An acidic protein surface poses an awkward problem for a binder. Its carboxylates are comfortable in water, and covering them costs energy unless they find new polar partners. The site here, on a dinitrogenase iron-molybdenum cofactor biosynthesis domain-containing protein from Campylobacterota, mixed aspartates and glutamates with nonpolar side chains across loops, strands and a little helix.

The target sequence: MKLAFTTVDPAWESMMEARFGRTYYVLIFDEQSGQITIHDNREIVNQEHGAGPKMAKLMADLGVDVIITGNGPGENARAVLAQMNTVIYVGAGEMSVAEAYKAYQEGALEKF

The starting binder, a nanobody of 124 residues: EVQLVESGGGVVQPGGSLRLSCAASGFTISTYGMYWYRQAAGIERELIASINIRGRTRYADSVKGRFTISRDNSENTMYLQMNSLRAEDTGLYYCVKYGIPRTGPGTGTLTSHWGQGTLVTVSS

This is the structural model for those sequences.
Amino acid sequence: MKLAFTTVDPAWESMMEARFGRTYYVLIFDEQSGQITIHDNREIVNQEHGAGPKMAKLMADLGVDVIITGNGPGENARAVLAQMNTVIYVGAGEMSVAEAYKAYQEGALEKF
Amino acid sequence: EVQLVESGGGVVQPGGSLRLSCAASGFTISTYGMYWYRQAAGIERELIASINIRGRTRYADSVKGRFTISRDNSENTMYLQMNSLRAEDTGLYYCVKYGIPRTGPGTGTLTSHWGQGTLVTVSS
């Protein structure tokens, strides 16, 4: 499984970002390889509009199987994501990435 | 070149206080999350405090209410104020910055930068 986390900092120990469309970093964890890669999204976050749909397109381009985030994506971002077979989990906004991954493995996160 | 230099460690009695410093160079401290770890002999490193780029702090339960993380952006320096020190706080304290090896938007492999550590000994 390849998982994307919406994060404040580029770190496994980083706090999750509660707002899907205003995420500074996307942390991508590949469970097969154990690799962690980071997408720096800060320039896109500062745009006045369209951040949610642009984040959803980034997730589509990254080809992830699972998205873990704080709040769910808004209506316009959902329209983009609906064309994917990606599963979205929400409610991780007060967790670190490490905590959110553990919660995902234990089945404790809410599906969006 | 990214460098992190910890200082301010030393020997104190239980109940005492220390203030640790982490002087950063090669990057602007306010644009990254910053992390304090500690390592006691024979134990894995423990994340004890962090401050993110939005200024939100988090603490391990073992130090909550006794330790305070802060940063001074004008001095490019992070601090850890440690109060009510206990013997179990003895260990080597590190500051840490995470990032990727590129600047600007895009994808890269997660990297970490660690200081050399500063030793804190709490003994009567």

Every structure and outcome below was predicted by computer, and none came from a laboratory experiment. A script chose the mutations, and each round was built on and compared with the best design so far. Numbering runs sequentially along each chain and follows no antibody scheme.

## Round 1: I100->T and P105->S

Two mutations in the binder's CDR3 loop, I100->T and P105->S, were predicted to leave the complex about as stable as before. I100 had rested against target I38, whereas threonine met target Y25. P105 had touched target E43, while serine only grazed target D40. Elsewhere, binder I53 lost its contact with target V8, and binder L110 lost a backbone hydrogen bond to target I36. The reshuffle brought no net benefit, so the starting design stayed.

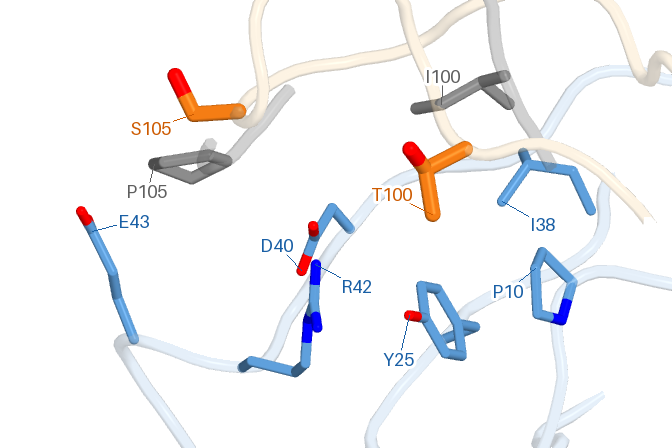
I100->T and P105->S near target Y25, I38, D40 and E43, with old side chains in gray, new ones in orange and target residues in blue. In every panel, a dashed line is a polar contact in that particular model; some don't hold up in repeat predictions, and the text doesn't count them.

## Round 2: Y32->S and L110->M

Together, Y32->S in CDR1 and L110->M in CDR3 were predicted to stabilize the complex, and both were kept. Position 32 only brushed target D9 before and after. L110 had lain against target A11, I36 and I38, while methionine touched target P10, A11 and I36 and gave up the backbone bond to I36. Binder R58 also gained a hydrogen bond to the backbone of target E94. Flexible methionine may have suited this nonpolar patch, or removing the tyrosine ring may have helped, but neither change was tested alone.

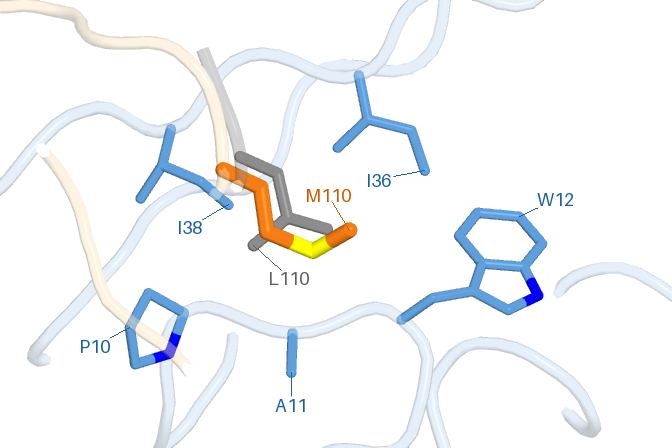
L110->M beside target P10, A11, I36 and I38.

## Round 3: R54->Y and G106->N

Pairing R54->Y in CDR2 with G106->N in CDR3 was predicted to stabilize the complex further. R54 had formed a salt bridge with target E17. Tyrosine hydrogen-bonded to target E17 and R19 and leaned on target V8, combining a polar tip with a nonpolar ring. Asparagine at 106 preserved glycine's backbone pairing with target D40, added packing against that residue and made a backbone hydrogen bond with target H39. Either mutation could have supplied the gain, and both were carried forward.

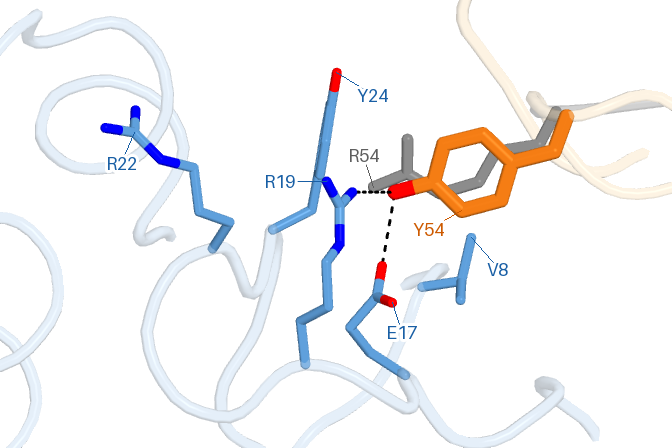
R54->Y among target V8, E17, R19 and Y24.

## Round 4: R56->K and Y98->F

Predicted stability hardly moved with R56->K in CDR2 and Y98->F in CDR3. Where R56 had skimmed target M15 and E94, lysine settled against the first and formed a salt bridge with the second. Phenylalanine at 98 kept tyrosine's contact with target A11 but not with target P10. These conservative swaps may have offset each other or simply mattered little, and neither was kept.

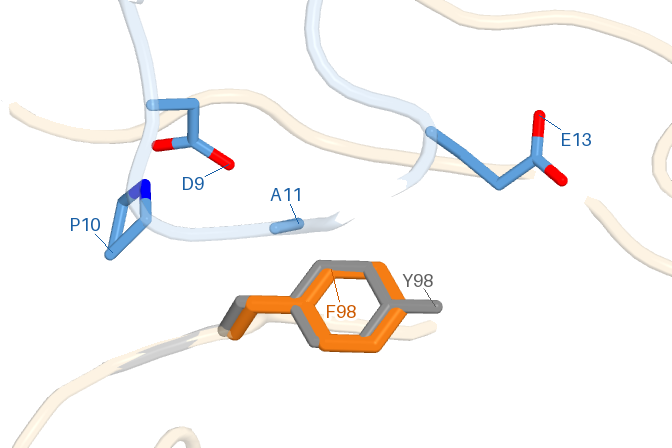
Y98->F next to target D9, P10, A11 and E13.

## Round 5: G33->D and Y98->A

G33->D in CDR1, combined with Y98->A, was predicted to destabilize the complex severely. The variant could not be placed reliably on the target, so only the old contacts offered clues. The backbone of binder G33 had hydrogen-bonded to target D9, and an aspartate there would probably bring two negative charges together. Alanine at 98 also removed the ring that had covered target P10 and A11. Either could have done the damage, and the pair was discarded.

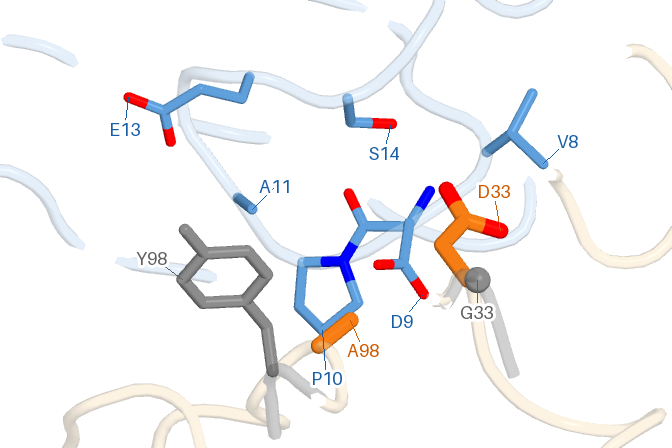
G33->D and Y98->A laid onto the earlier design's pose, near target D9, P10, A11 and E13.

## Round 6: G99->S

On its own, G99->S in CDR3 made no appreciable difference to predicted stability. Glycine and serine both sat at the fringe of target P10. Nearby, binder I100 picked up contacts with target P10 and Y25, while binder R102 lost a salt bridge to target D40. There seemed to be room for a small side chain but no reward for it, so glycine remained.

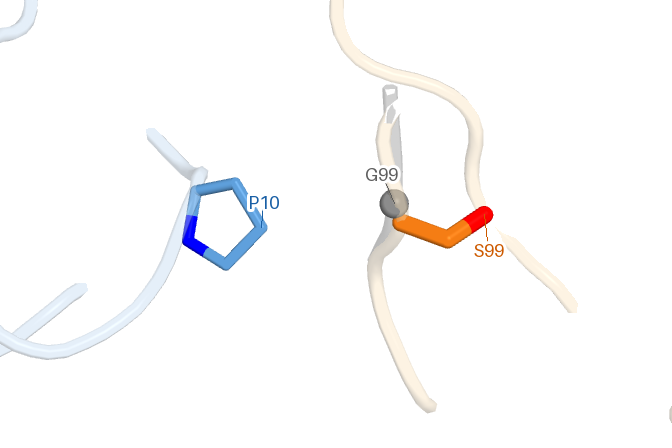
G99->S beside target P10.

## Round 7: G99->K and G108->I

The CDR3 mutations G99->K and G108->I were predicted to destabilize the complex greatly, leaving no dependable model of the bound state. G99 had been marginal to the interface, but G108 had paired backbone to backbone with I38 in a target strand. A branched isoleucine could have obstructed that close approach, although the long lysine at 99 might also have disturbed the loop. Both glycines were retained.

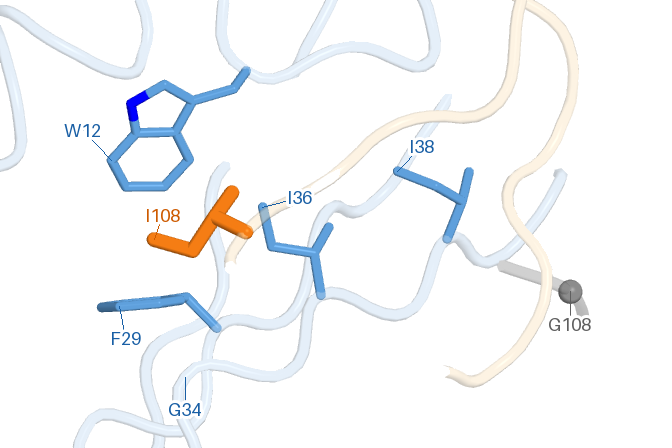
G108->I laid onto the earlier design's pose, with target W12, F29, I36 and I38.

## Round 8: Y98->P and T107->Y

Y98->P and T107->Y, both in CDR3, were predicted to destabilize the complex by a wide margin, and they were dropped. Y98 had contacted target P10 and A11, and T107 had hydrogen-bonded to target H39. The variant's position was too uncertain to read new contacts from. Proline removes the aromatic ring and restricts the backbone, while tyrosine is much bulkier than threonine, so either could have upset the fit of the loop.

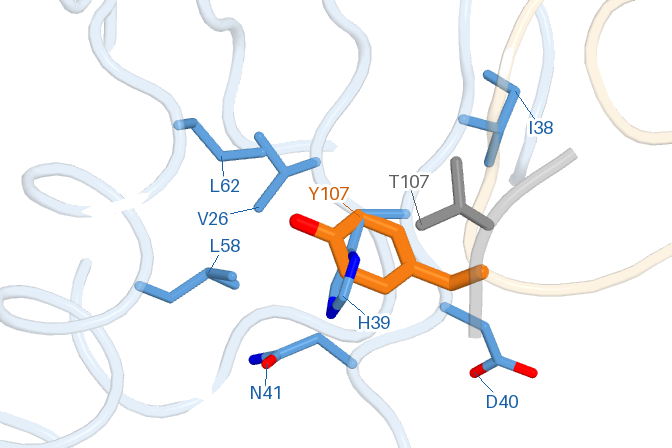
T107->Y laid onto the earlier design's pose, near target I38, H39, D40 and N41.

## Round 9: Y54->R and R58->K

With Y54->R and R58->K in CDR2, the complex was predicted to be about equally stable. Arginine at 54 gave up the contact with target V8, but restored the salt bridge to target E17 and reached the backbone of target R22. Lysine at 58 still lay against target M15 and paired with target E99, losing the hydrogen bond to target E94. Both seemed workable substitutes, but the best design so far was unchanged.

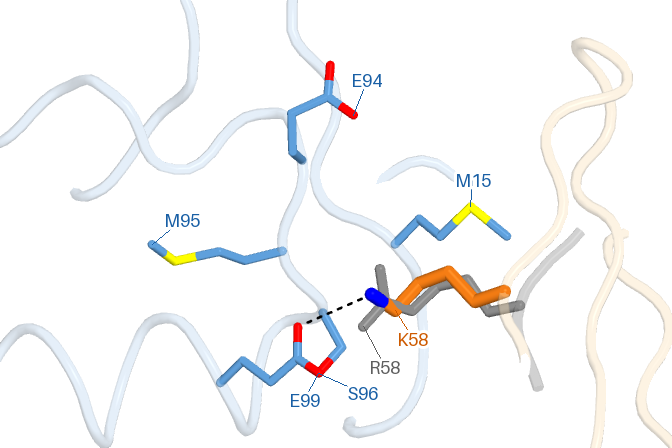
R58->K alongside target M15, E94 and E99.

## Round 10: Y54->R and R58->N

Y54->R, this time with R58->N, was predicted to destabilize the complex sharply and was not adopted. R54 again paired with target E17. The short, neutral asparagine, however, scarcely reached target M15 and made neither of R58's polar links to target E94 and E99. This variant differed from the previous one only at binder position 58, which suggested that a long, positive side chain mattered there.

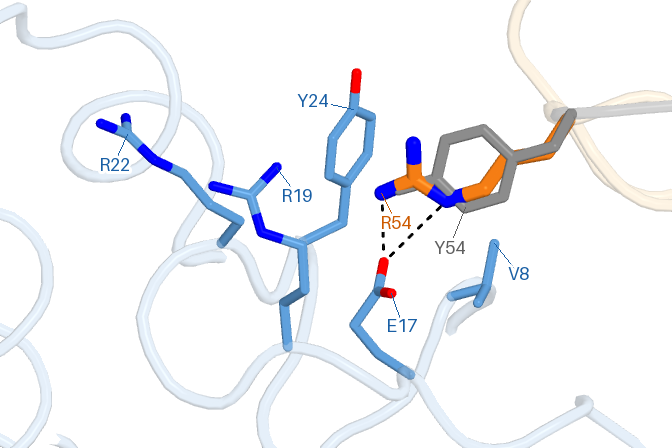
Y54->R near target V8, E17, R19 and R22.

## Round 11: T57->I and T109->R

T57->I in CDR2 and T109->R in CDR3 were predicted neither to stabilize nor to destabilize the complex. The threonines had made only glancing contact with target M15 and I36, respectively. Isoleucine found no consistent partner, and arginine lay against target Q35. Both positions appeared peripheral, and the mutations were left behind.

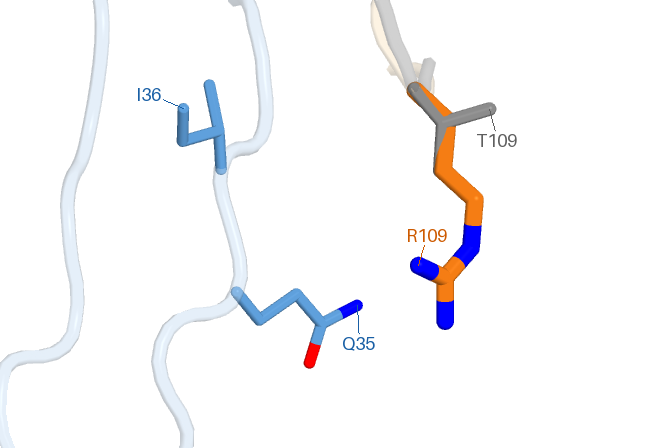
T109->R beside target Q35 and I36.

## Round 12: S50->V and T57->V

Introducing S50->V and T57->V into CDR2 left predicted stability essentially level. Valine at 50 turned a faint contact with target M15 into closer packing, while position 57 stayed at that residue's edge. Binder I100 and M110 also gained contact with target P10. The extra nonpolar contact earned no clear advantage, so neither valine was kept.

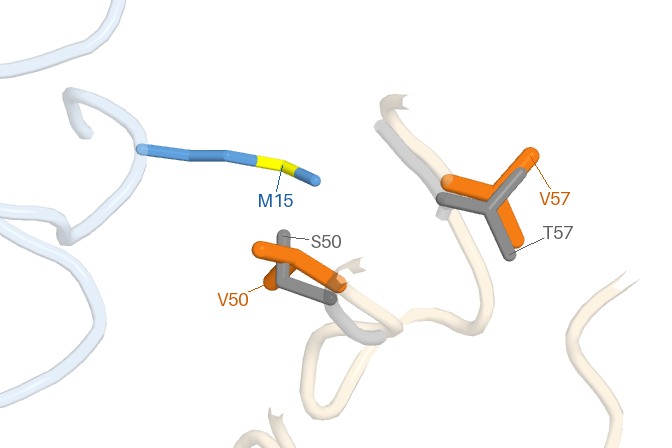
S50->V and T57->V around target M15.

## Round 13: N52->V

The single CDR2 mutation N52->V was predicted to destabilize the complex strongly. Valine touched target V8 and M15 just as asparagine had, so the direct contacts did not explain the result. Among other shifts, binder I53 lost contact with target V8, and binder T107 lost its hydrogen bond to target H39. Asparagine may have supported a loop shape that branched, nonpolar valine could not, and it stayed in place.

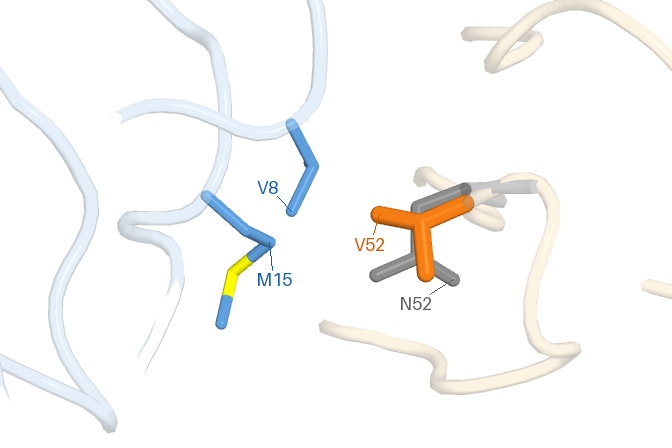
N52->V with target V8 and M15.

## Round 14: S32->Y and N106->H

The reversal S32->Y, together with N106->H, was predicted to destabilize the complex. Tyrosine at 32 made only faint contacts with target D9, Y25 and R42. Histidine at 106 kept the backbone pairing with target D40, but lost the hydrogen bond to target H39 and shifted its packing to target H39 and E43. Binder Y35 also stopped packing against target D9. The cost could not be assigned to one mutation, and both were set aside.

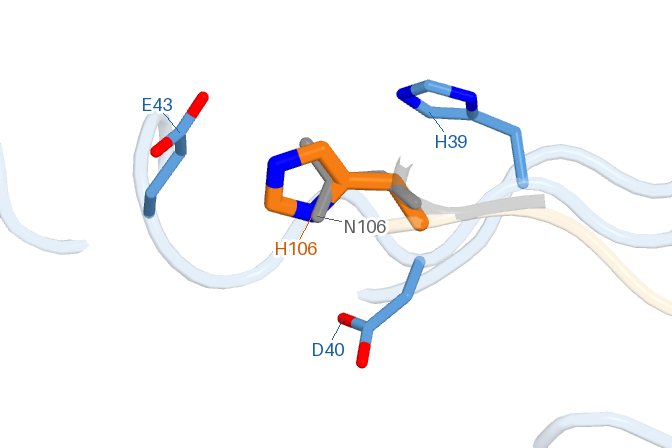
N106->H near target H39, D40 and E43.

## Round 15: Y54->F

Removing one hydroxyl group through Y54->F was predicted to destabilize the complex. The ring still rested on target V8, but the hydrogen bonds to target E17 and R19 vanished, as did the salt bridge between binder R102 and target D40. Since arginine had been tolerated at 54 in round 9, the likely requirement was a polar partner for target E17, which phenylalanine cannot provide. Tyrosine was retained.

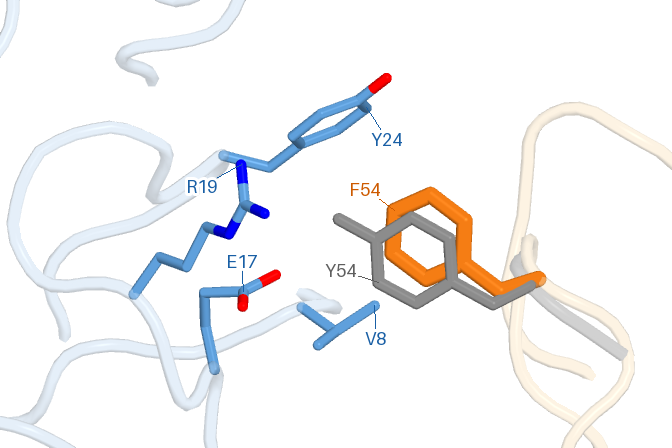
Y54->F among target V8, E17, R19 and Y24.

## Round 16: P101->R

P101->R in CDR3 was predicted to stabilize the complex and joined the best design so far. Neither residue made a lasting contact with the target. Binder I100 gained packing against target P10 and Y25, but it had done so in round 6 without net benefit. Meanwhile, binder N106 lost packing against target D40, and binder T107 lost its bond to target H39. The contacts left the gain unexplained, though replacing proline may have relaxed the loop, or added positive charge may have suited the acidic surface.

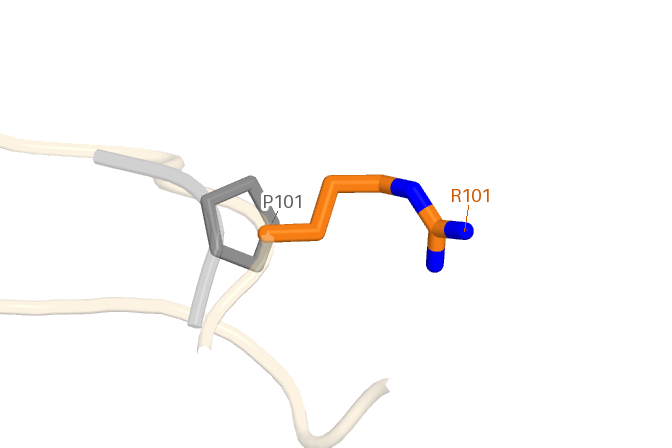
P101->R, with no target residue close enough to be drawn.

## Round 17: S50->G and I53->L

In combination, the CDR2 mutations S50->G and I53->L were predicted to destabilize the complex, and they were not kept. Position 50 still only skirted target M15, and leucine met target V8 and Y24 as isoleucine had. The losses lay elsewhere, between binder Y35 and target E13 and between binder R56 and target M15. A more flexible glycine or a differently branched side chain may have shifted those neighbors.

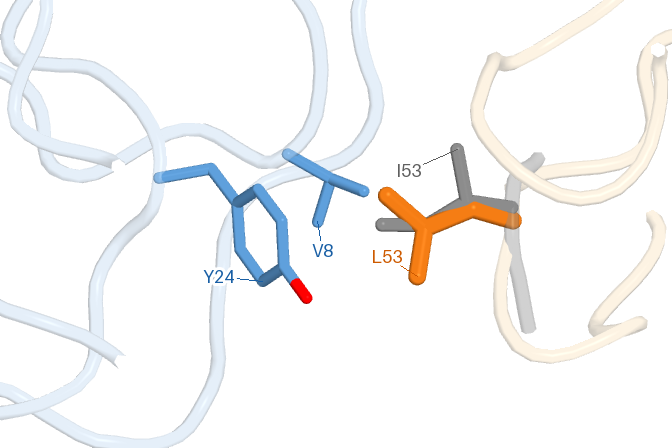
I53->L beside target V8 and Y24.

## What the predictions favor

The best design overall came from round 16 and carried Y32->S, R54->Y, P101->R, G106->N and L110->M. It was predicted to form a far more stable complex than the starting nanobody, with a confidently modelled interface.

Its sequence: EVQLVESGGGVVQPGGSLRLSCAASGFTISTSGMYWYRQAAGIERELIASINIYGRTRYADSVKGRFTISRDNSENTMYLQMNSLRAEDTGLYYCVKYGIRRTGPNTGTMTSHWGQGTLVTVSS

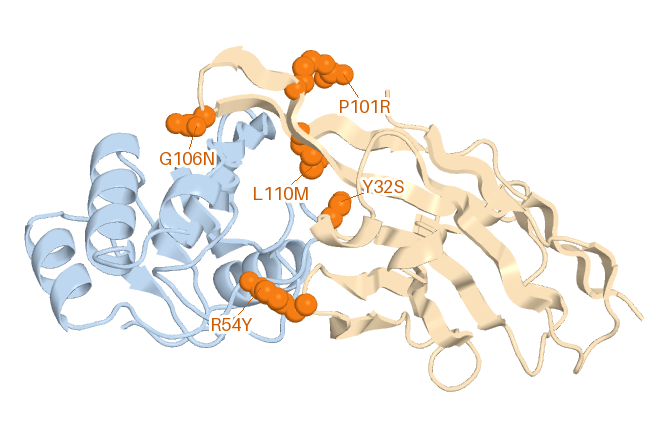
The whole final complex, with the target in pale blue, the binder in pale orange and the side chains that differ from the start as orange spheres.

The predictions favored a binder that gave the target's acids polar partners while covering the nonpolar residues beside them. The clearest evidence came from CDR2. Binder position 58 called for a long, positive side chain, arginine or lysine, to lie across target M15 and reach target E99. Position 54 suited a hydrogen-bond donor for target E17, either tyrosine or arginine. Asparagine was strongly preferred to valine at 52, next to an I53 that covered target V8 and Y24.

Elsewhere in the final model, binder G33 and Y35 hydrogen-bonded to target D9, and the backbones of binder N106 and G108 paired with target D40 and I38. An aromatic ring at binder position 98, along with I100 and M110, supplied packing around target P10 and A11. Arginine was favored over proline at binder position 101, even without a direct contact.

The changes to avoid were a short, neutral residue at binder position 58 and the loss of the polar group at 52 or 54. With less certainty, because the mutations came in pairs, the predictions also argued against an acid at 33, removal of the aromatic ring at 98, and extra bulk at 107 or 108, where CDR3 ran closely along the target's strand.